A leucine on a helix of the target, the Cyanovirin-N domain-containing protein from Rhizoctonia solani, was the landmark of this binding site. Next to it lay a phenylalanine, with glycine-rich segments and positively charged loop residues elsewhere on the same surface. The binder was an antibody Fv. Every structure and every change in binding described here came from computation rather than measurement.

Target sequence: MPDLRSFDTCQNMRIKQYNWLVATTTTHSGQEAESEIDLNEFIGMGGVKAYWGGRNLSLFSTHLRMDGTVLQFTMVKMSGPKYDPIIEYEDGSINLKEHIWVDHEGKLVYVS

Starting antibody: VH: QVQLVQSGAEVKKPGASVKVSCKASGYTFSYYLYSWVRQAPGQGLEWMGVINPRGITRYAQKLQGRVTMTTDTSTSTAYMELRSLRSDDTAVYYCARVYSYALDVWGQGTTVTVSS VL: DIQMTQSPSSLSASVGDRVTITCRASEDIIFFLSWYQQKPGKAPKLLIYATDKLETGVPSRFSGSGSGTDFTLTISSLQPEDFATYYCQQDFSDPTFGQGTKLEIK

The two are predicted to dock like this:
């Protein structure tokens, strides 16, 4: 496998269009690049928890935002009777450096 | 009562489009996601895609480019449009509410027949 | 896509029998598996979600079990109203359904 660099070497990490992680990366030769990766392809939701390897996180959450390498989001928590649920909002997070890396061409990649 | 009521049956020719509506009642529409599932005559269930309350969609790869899902929160209605219809699009089309990643409330189904 | 394979494709059983239907995923889906019942001319009805959680109003004779790739729906004492087609569905990734199991009453 090519050498991969940590996601925490990136700058300007942000969310675009609800589900796209965008960051300024560096190629192997030191050139700056912009790279995007669709978080909905490898992060999902189950209940109030995010899961690596699932899909469609942003469909089941709102306000995806970056704090350094940490993705933060808001979830809907439902309890009580199904047709008259109590609705609460909870914040959650997942550290993207656990599975997001930068390849030698400066592209963001998901490694399971 | 919690329910989804779909628009009536449609007969279409190949190349046409169809738009099916799915009106929710008995609960807060904007808290849920809506999936569309179809079933060809004598066959199993096929997931088509999903839309969330903010209009974010995910479509089955087979249908990408031919399907559009939308919602209208003011009327508590979800819509599915399938374009460039072919004879193998003949099916019953269901909308369903997503709860805990399962499809807990289903519409009654809309039969779409595509024939020359 | 994650493929879901149900077994058997069909079966006949008598009222009072214990019935077992299995569902195998082509990849690990942890516990993201649901079961649906469909009677002729009707929309599917959710029975079980998250592998083993019983949907509201579903009789307790229905139960689900499994994890990873292998899942089972069990009807502990078959009733006349239980003849139908049963589908499993994974929702760990983009949802896919099993091909269905038709249960007929002898």
């Amino acid at each position: 496998m090519p050498d991969l660099r940590s996601f925490d070497t990136c700058q300007n990490m942000r969310i675009k269009q609800y589900n796209w992680l965008v960051a300024t990366t560096t190629t192997h030769s030191g050139q700056e690049a912009e790279s995007e990766i669709d978080l909905n392809e490898f992060i999902g939701m189950g209940g109030v928890k995010a899961y690596w390897g699932g899909r469609n996180l942003s469909l089941f959450s709102t306000h995806l935002r970056m704090d350094g390498t940490v993705l933060q989001f808001t979830m809907v928590k439902m309890s009580g009777p199904k047709y008259d649920p109590i609705i609460e909002y909870e914040d959650g997070s997942i550290n993207l450096k656990e599975h997001i890396w930068v390849d030698h061409e400066g592209k963001l990649v998901y490694v399971s | 009562q919690v329910q989804l009521v779909q628009s009536g049956a449609e007969v279409k020719k190949p190349g046409a489009s169809v738009k099916v509506s799915c009106k929710a009642s008995g609960y807060t529409f904007s808290y849920y996601l809506y999936s569309w599932v179809r079933q060809a005559p004598g066959q199993g269930l096929e997931w088509m895609g999903v839309i969330n309350p903010r209009g974010i969609t995910r479509y089955a790869q087979k249908l990408q480019g031919r399907v559009t899902m939308t919602t209208d929160t003011s009327t508590s209605t979800a819509y599915m449009e399938l374009r460039s219809l072919r004879s193998d699009d003949t099916a019953v089309y269901y909308c369903a509410r997503v709860y805990s990643y399962a499809l807990d409330v289903w519409g009654q189904g809309t039969t779409v027949t595509v024939s020359s | 896509d994650i493929q879901m394979t149900q077994s058997p494709s069909s079966l006949s059983a008598s009222v009072g029998d214990r019935v077992t239907i299995t569902c195998r995923a082509s990849e690990d889906i942890i516990f993201f598996l649901s079961w649906y019942q469909q009677k002729p001319g009707k929309a599917p009805k959710l029975l079980i979600y998250a592998t083993d959680k019983l949907e509201t109003g579903v009789p307790s004779r229905f139960s689900g079990s499994g994890s990873g790739t292998d899942f089972t729906l069990t009807i502990s004492s078959l009733q006349p109203e239980d003849f139908a087609t049963y589908y499993c569905q994974q929702d760990f990734s983009d949802p896919t359904f099993g091909q269905g199991t038709k249960l007929e009453i002898k």

Antibody residues are marked HC (heavy chain) or LC (light chain), and unmarked residues belong to the target. Numbering runs sequentially along each chain. Each candidate was built on the best design so far, the incumbent, and compared with it.

## Candidate 1

In the HC Ile56Ser/LC Ser93Gln variant, the predicted interaction with the target was weakened. HC Ile56, in CDR-H2, had rested against target Tyr18 and Leu59, while LC Ser93, in CDR-L3, had hydrogen-bonded to Arg55. The variant could not be placed reliably, so lost hydrophobic surface and a disturbed hydrogen bond both remained possible causes.

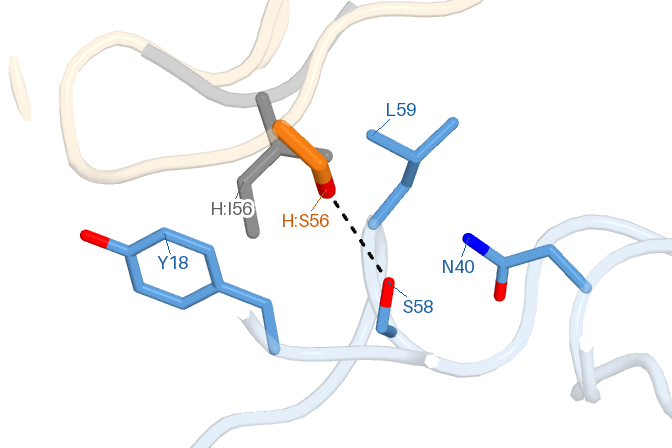
HC Ile56Ser, with the old side chain gray, the new one orange, and target Tyr18, Asn40, Ser58 and Leu59 blue. Here and below, any dashes link polar atoms that lie close in one sampled model; only those that persist from model to model count as bonds in the text.

## Candidate 2

The bottom line on HC Leu33Phe/LC Ile30Ala was poorer predicted binding. HC Leu33, in CDR-H1, had covered target Leu59 and Phe60, and LC Ile30, in CDR-L1, had met Tyr51. No dependable complex emerged to distinguish crowding by phenylalanine from a gap left by alanine.

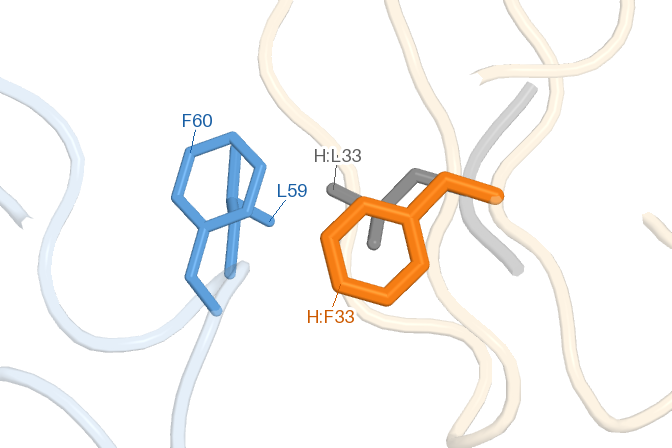
HC Leu33Phe beside target Leu59 and Phe60.

## Candidate 3

For LC Asp94Tyr, binding was expected to fall. This CDR-L3 aspartate had formed a salt bridge with target Arg55 and a hydrogen bond with Asn56. The new geometry was uncertain, but a neutral tyrosine cannot supply that charge pairing, which probably contributed. The starting design remained the incumbent.

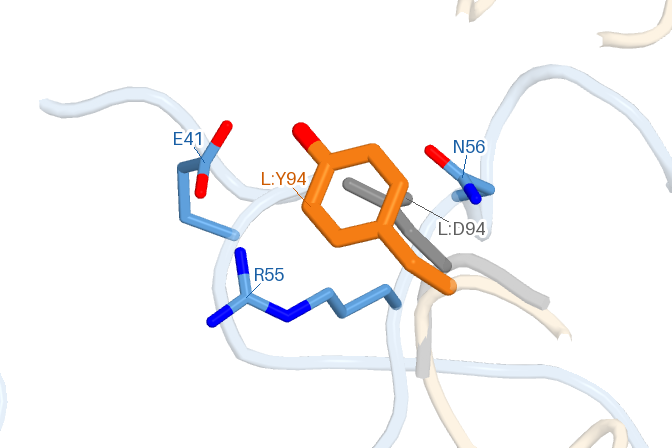
LC Asp94Tyr near target Glu41, Arg55 and Asn56.

## Candidate 4

The computed effect of HC Val50Phe was favorable for binding. The CDR-H2 valine had only grazed target Leu59, whereas phenylalanine lay against both Leu59 and Phe60. The larger ring apparently filled spare room over this hydrophobic patch. The replacement was carried forward.

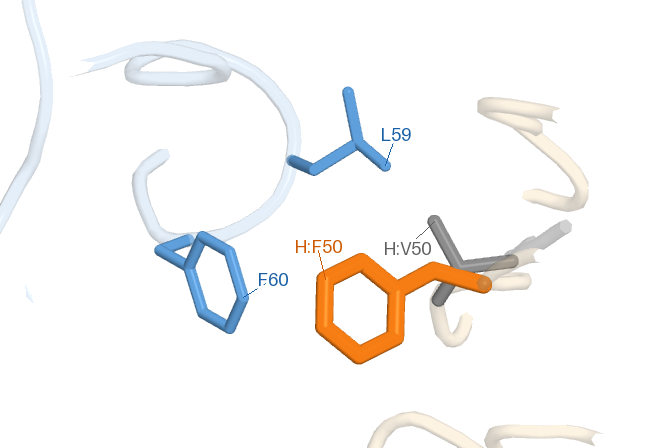
HC Val50Phe with target Leu59 and Phe60.

## Candidate 5

With HC Asn52Ile, predicted binding deteriorated sharply relative to the incumbent. The CDR-H2 asparagine had touched target Leu59 and hydrogen-bonded to its backbone. Isoleucine's side chain cannot make that bond, a plausible cause, although the variant yielded no trustworthy structure.

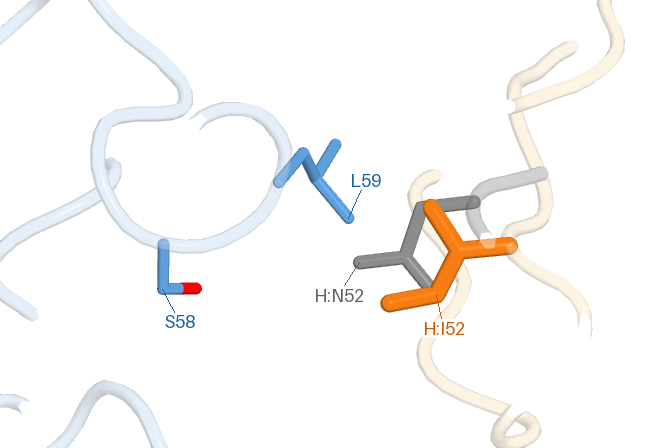
HC Asn52Ile near target Ser58 and Leu59.

## Candidate 6

In the HC Asn52Leu variant, the modelled interaction was weakened. Leucine scarcely reached target Leu59, and the backbone hydrogen bond disappeared. Nearby HC Arg54 also lost its hydrogen bonds to the backbone of Ser58 and Ser61 and its contact with Thr62. Since both hydrophobic replacements fared badly, the asparagine's amide seemed to help seat this loop.

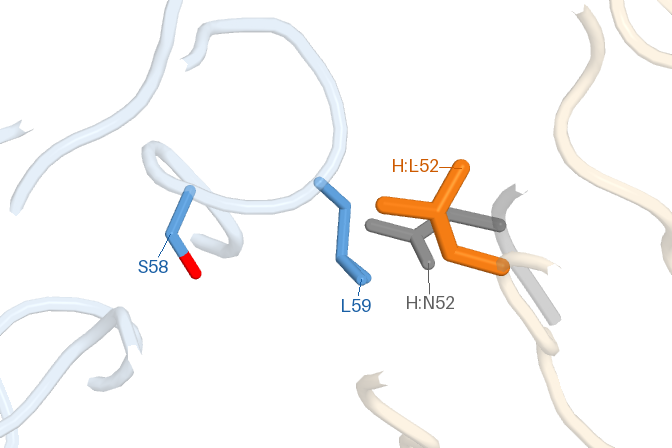
HC Asn52Leu near target Ser58 and Leu59.

## Candidate 7

The verdict on LC Ser93Glu was much poorer predicted binding. Serine had sat against target Arg55, so an acid might have seemed a natural partner, yet no reliable binding arrangement was found. The position may have lacked room, or disfavored another negative charge beside LC Asp94.

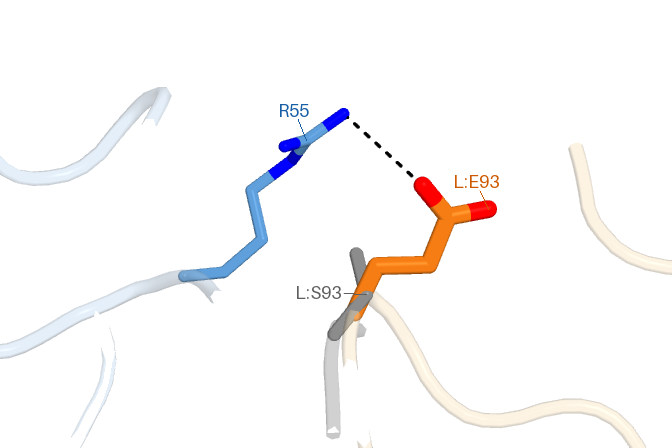
LC Ser93Glu beside target Arg55.

## Candidate 8

For HC Arg54Gln/LC Phe92Leu, binding was expected to fall steeply. In CDR-H2, glutamine lost arginine's bonds to the backbone of target Ser58 and Ser61 and only brushed Thr62. In CDR-L3, leucine kept the Gly54 contact and a main-chain hydrogen bond with Arg55, but no longer covered Tyr51 or Gly53. HC Tyr99 also parted from Lys82. The cost could not be assigned to either replacement alone.

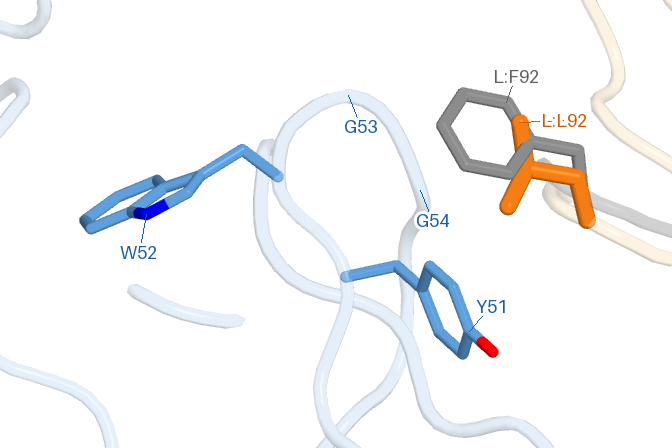
LC Phe92Leu with target Tyr51, Trp52, Gly53 and Gly54.

## Candidate 9

The computed effect of HC Tyr31Gly/LC Phe32Leu was about neutral for binding. In CDR-H1, glycine gave up tyrosine's contact with target Ile87 and only skimmed Met78. In CDR-L1, leucine retained Gly46 but left Tyr51. Meanwhile HC Tyr101 gained packing and a backbone hydrogen bond at Gly47, perhaps offsetting the losses. The incumbent stayed.

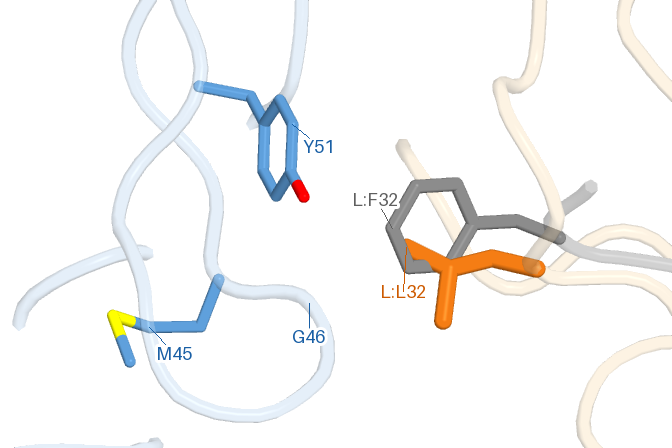
LC Phe32Leu near target Met45, Gly46 and Tyr51.

## Candidate 10

With LC Phe32Trp, predicted binding deteriorated greatly against the incumbent. Phenylalanine had fitted against target Gly46 and Tyr51, while the tryptophan variant had no well-defined placement. A glycine lets partners approach the backbone closely, and the larger indole may have had nowhere to go.

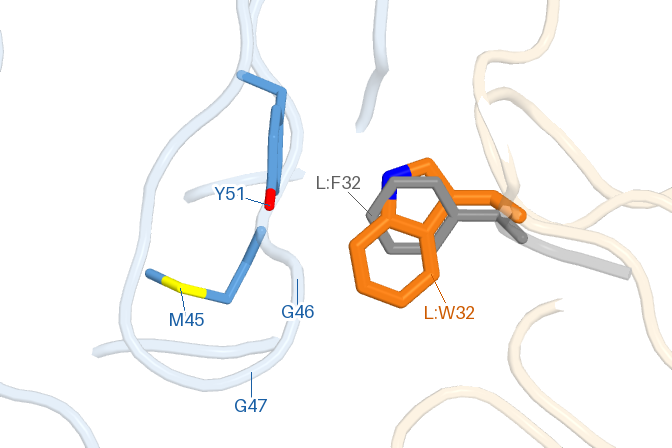
LC Phe32Trp near target Met45, Gly46, Gly47 and Tyr51.

## Candidate 11

In the HC Leu33Phe/HC Asn52Ile variant, the predicted interaction was severely weakened. Both original residues had engaged target Leu59, and HC Leu33 had also met Phe60. The new contacts could not be established. HC Asn52Ile had already been very damaging alone, so this pair revealed little about the phenylalanine.

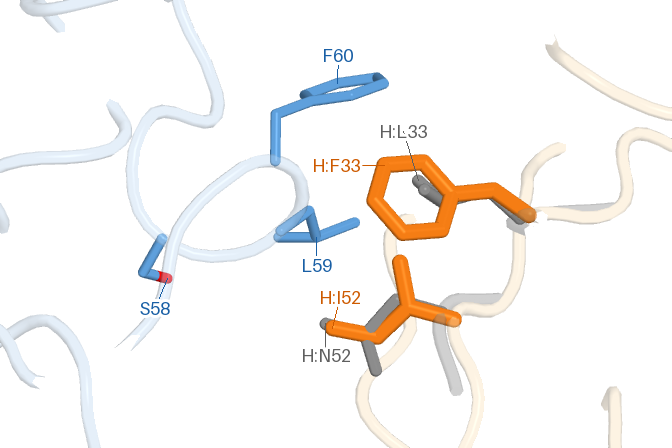
HC Leu33Phe/HC Asn52Ile laid onto the earlier design's pose, with target Ser58, Leu59 and Phe60.

## Candidate 12

The bottom line on HC Arg54Tyr/HC Val98Leu was far poorer predicted binding. Tyrosine touched and hydrogen-bonded to target Thr62, and the CDR-H3 leucine pressed against Phe60, which valine had hardly reached. However, the backbone bonds to Ser58 and Ser61 vanished, as did the contact between HC Tyr99 and Lys82. Those losses may have outweighed the gains.

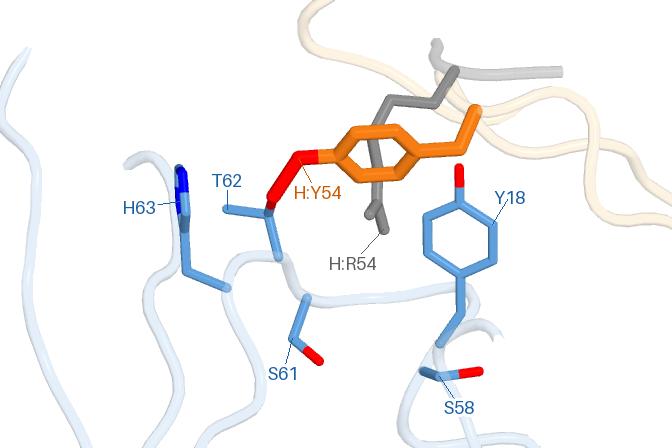
HC Arg54Tyr among target Tyr18, Ser58, Ser61, Thr62 and His63.

## Candidate 13

For HC Arg54Asn, binding was expected to fall. Asparagine made only glancing contact with target Thr62 and lacked the backbone bonds to Ser58 and Ser61. This single replacement suggested that arginine's reach and hydrogen-bond donors mattered, consistent with the glutamine and tyrosine variants.

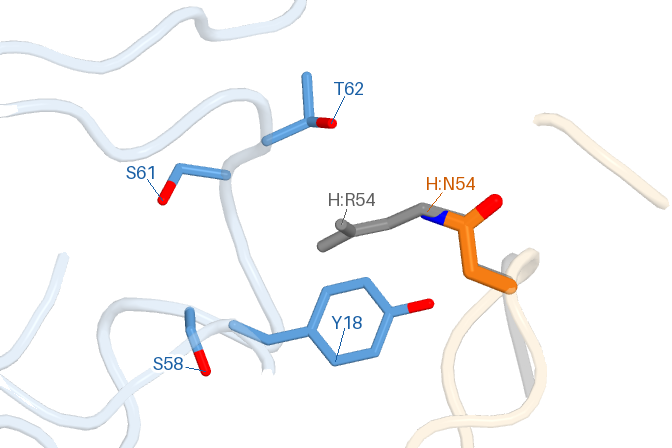
HC Arg54Asn among target Tyr18, Ser58, Ser61 and Thr62.

## Candidate 14

The computed effect of HC Arg58Tyr/LC Phe92Tyr was strongly unfavorable for binding. HC Arg58, in CDR-H2, had formed a salt bridge with target Glu41 and a hydrogen bond with Asn56, despite the like charge of nearby Arg55. LC Phe92 had lain across Tyr51, Gly53 and Gly54. Without a credible complex, the lost charge and the added hydroxyl both remained suspects.

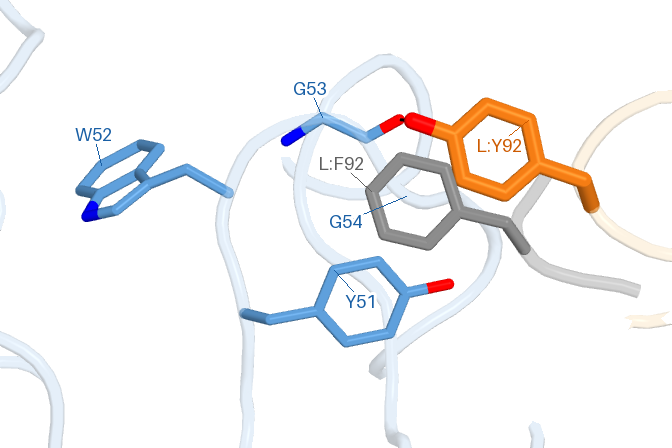
LC Phe92Tyr with target Tyr51, Trp52, Gly53 and Gly54.

## Candidate 15

With HC Leu33Trp/HC Ile56Tyr, predicted binding deteriorated sharply relative to the incumbent. Both aliphatic residues had touched target Leu59, with HC Leu33 also reaching Phe60 and HC Ile56 reaching Tyr18. Large rings might have overfilled this region, though the structure was too uncertain to show it.

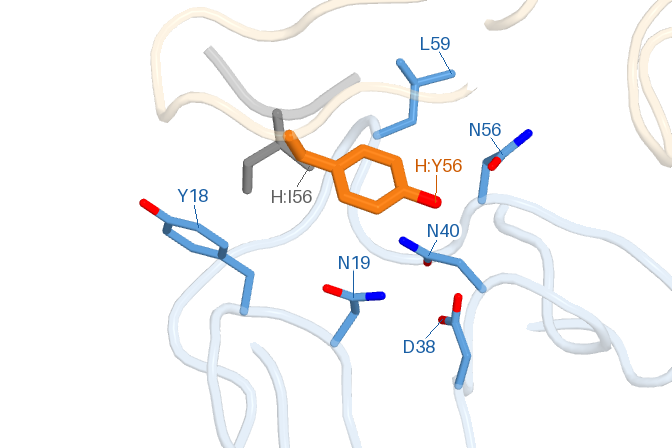
HC Ile56Tyr among target Tyr18, Asn19, Asp38, Asn40, Asn56 and Leu59.

## Candidate 16

In the HC Tyr27Asn/HC Ser100Asp variant, the predicted interaction was strengthened. The CDR-H1 tyrosine had grazed target Tyr83, and asparagine made no lasting contact. The CDR-H3 serine had lacked a stable target partner, and aspartate just brushed Gly47. These marginal contacts did not explain the gain, and neither replacement was tested alone. Both were carried forward, joining HC Val50Phe.

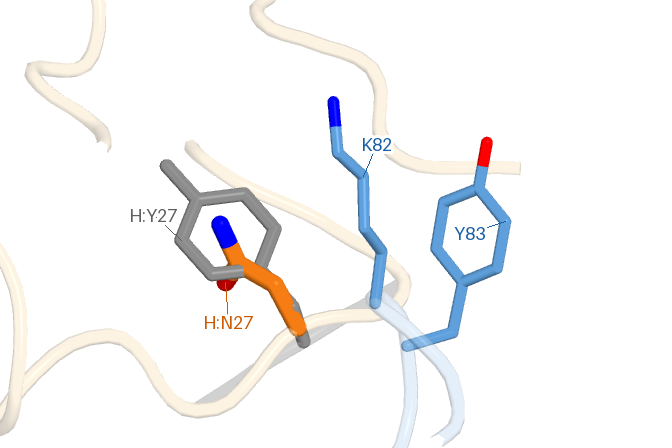
HC Tyr27Asn near target Lys82 and Tyr83.

## Candidate 17

The verdict on LC Ser93Asp was much poorer predicted binding. In the incumbent, serine both touched and hydrogen-bonded to target Arg55, whereas the variant could not be positioned with confidence. The shorter acid fared like glutamate, suggesting that charge, or any bulk beyond serine's, was unwelcome.

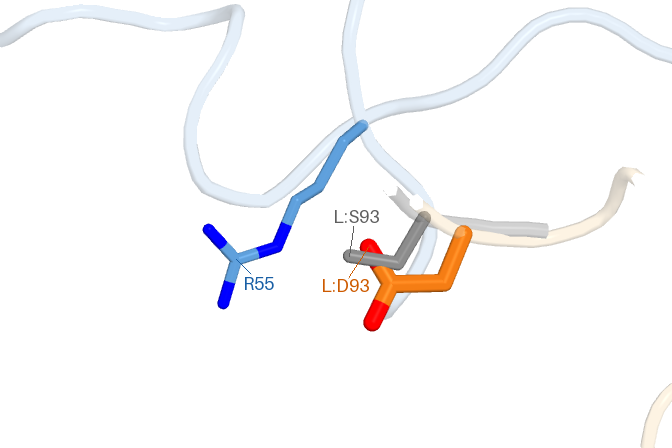
LC Ser93Asp beside target Arg55.

## Candidate 18

For LC Phe32Leu, binding was expected to rise. Leucine kept target Gly46 and released Tyr51, while LC Phe31 gained contact with Gly46 and LC Phe92 with Tyr51. LC Ser93 lost its hydrogen bond to Arg55. The smaller residue perhaps let its neighbors settle closer, which also fitted tryptophan's poor result. In candidate 9, HC Tyr31Gly may have masked this benefit, although the incumbent then was different. The replacement was kept.

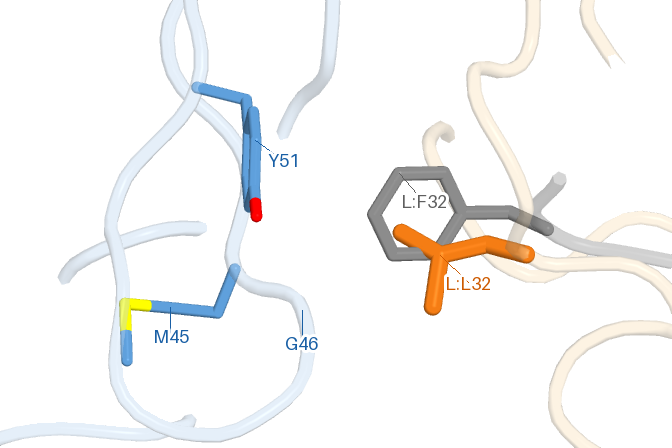
LC Phe32Leu with target Met45, Gly46 and Tyr51.

## The resulting design

The best design combined HC Tyr27Asn/HC Val50Phe/HC Ser100Asp/LC Phe32Leu. It was predicted to bind far better than the starting antibody, and its interface was modelled with confidence.

Final antibody: VH: QVQLVQSGAEVKKPGASVKVSCKASGNTFSYYLYSWVRQAPGQGLEWMGFINPRGITRYAQKLQGRVTMTTDTSTSTAYMELRSLRSDDTAVYYCARVYDYALDVWGQGTTVTVSS VL: DIQMTQSPSSLSASVGDRVTITCRASEDIIFLLSWYQQKPGKAPKLLIYATDKLETGVPSRFSGSGSGTDFTLTISSLQPEDFATYYCQQDFSDPTFGQGTKLEIK

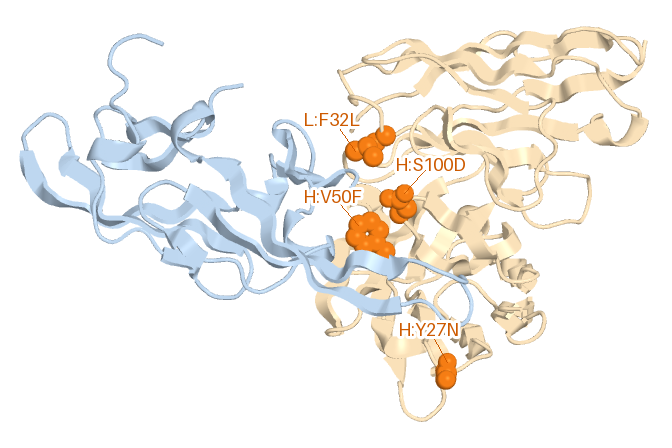
The final complex, with the target pale blue, the antibody pale orange and the side chains that differ from the start as orange spheres.

## What the predictions favored

At target Leu59 and Phe60, the predictions favored a fitted hydrophobic cover, with an aromatic ring at HC position 50 alongside aliphatic HC Leu33 and HC Ile56. The latter two were replaced only in pairs of edits, so their individual needs stayed less certain. The adjoining target backbone was best served by the hydrogen-bond donors HC Asn52 and HC Arg54.

Around target Gly46 and Tyr51, the preferred arrangement was a leucine at LC position 32, with LC Phe31 and LC Phe92 supplying aromatic contact. Target Arg55 was best matched by acidic LC Asp94 beside small, neutral LC Ser93. Salt bridges also joined HC Arg58 to Glu41, and HC Asp104 and LC Glu55 to Lys82, though none was tested in isolation.

The predictions argued against hydrophobic residues at HC position 52, shortening HC Arg54, tryptophan at LC position 32, acids at LC position 93 and giving up the charge of LC Asp94. Added bulk was favored only where there appeared to be room and no hydrogen bond or salt bridge was sacrificed.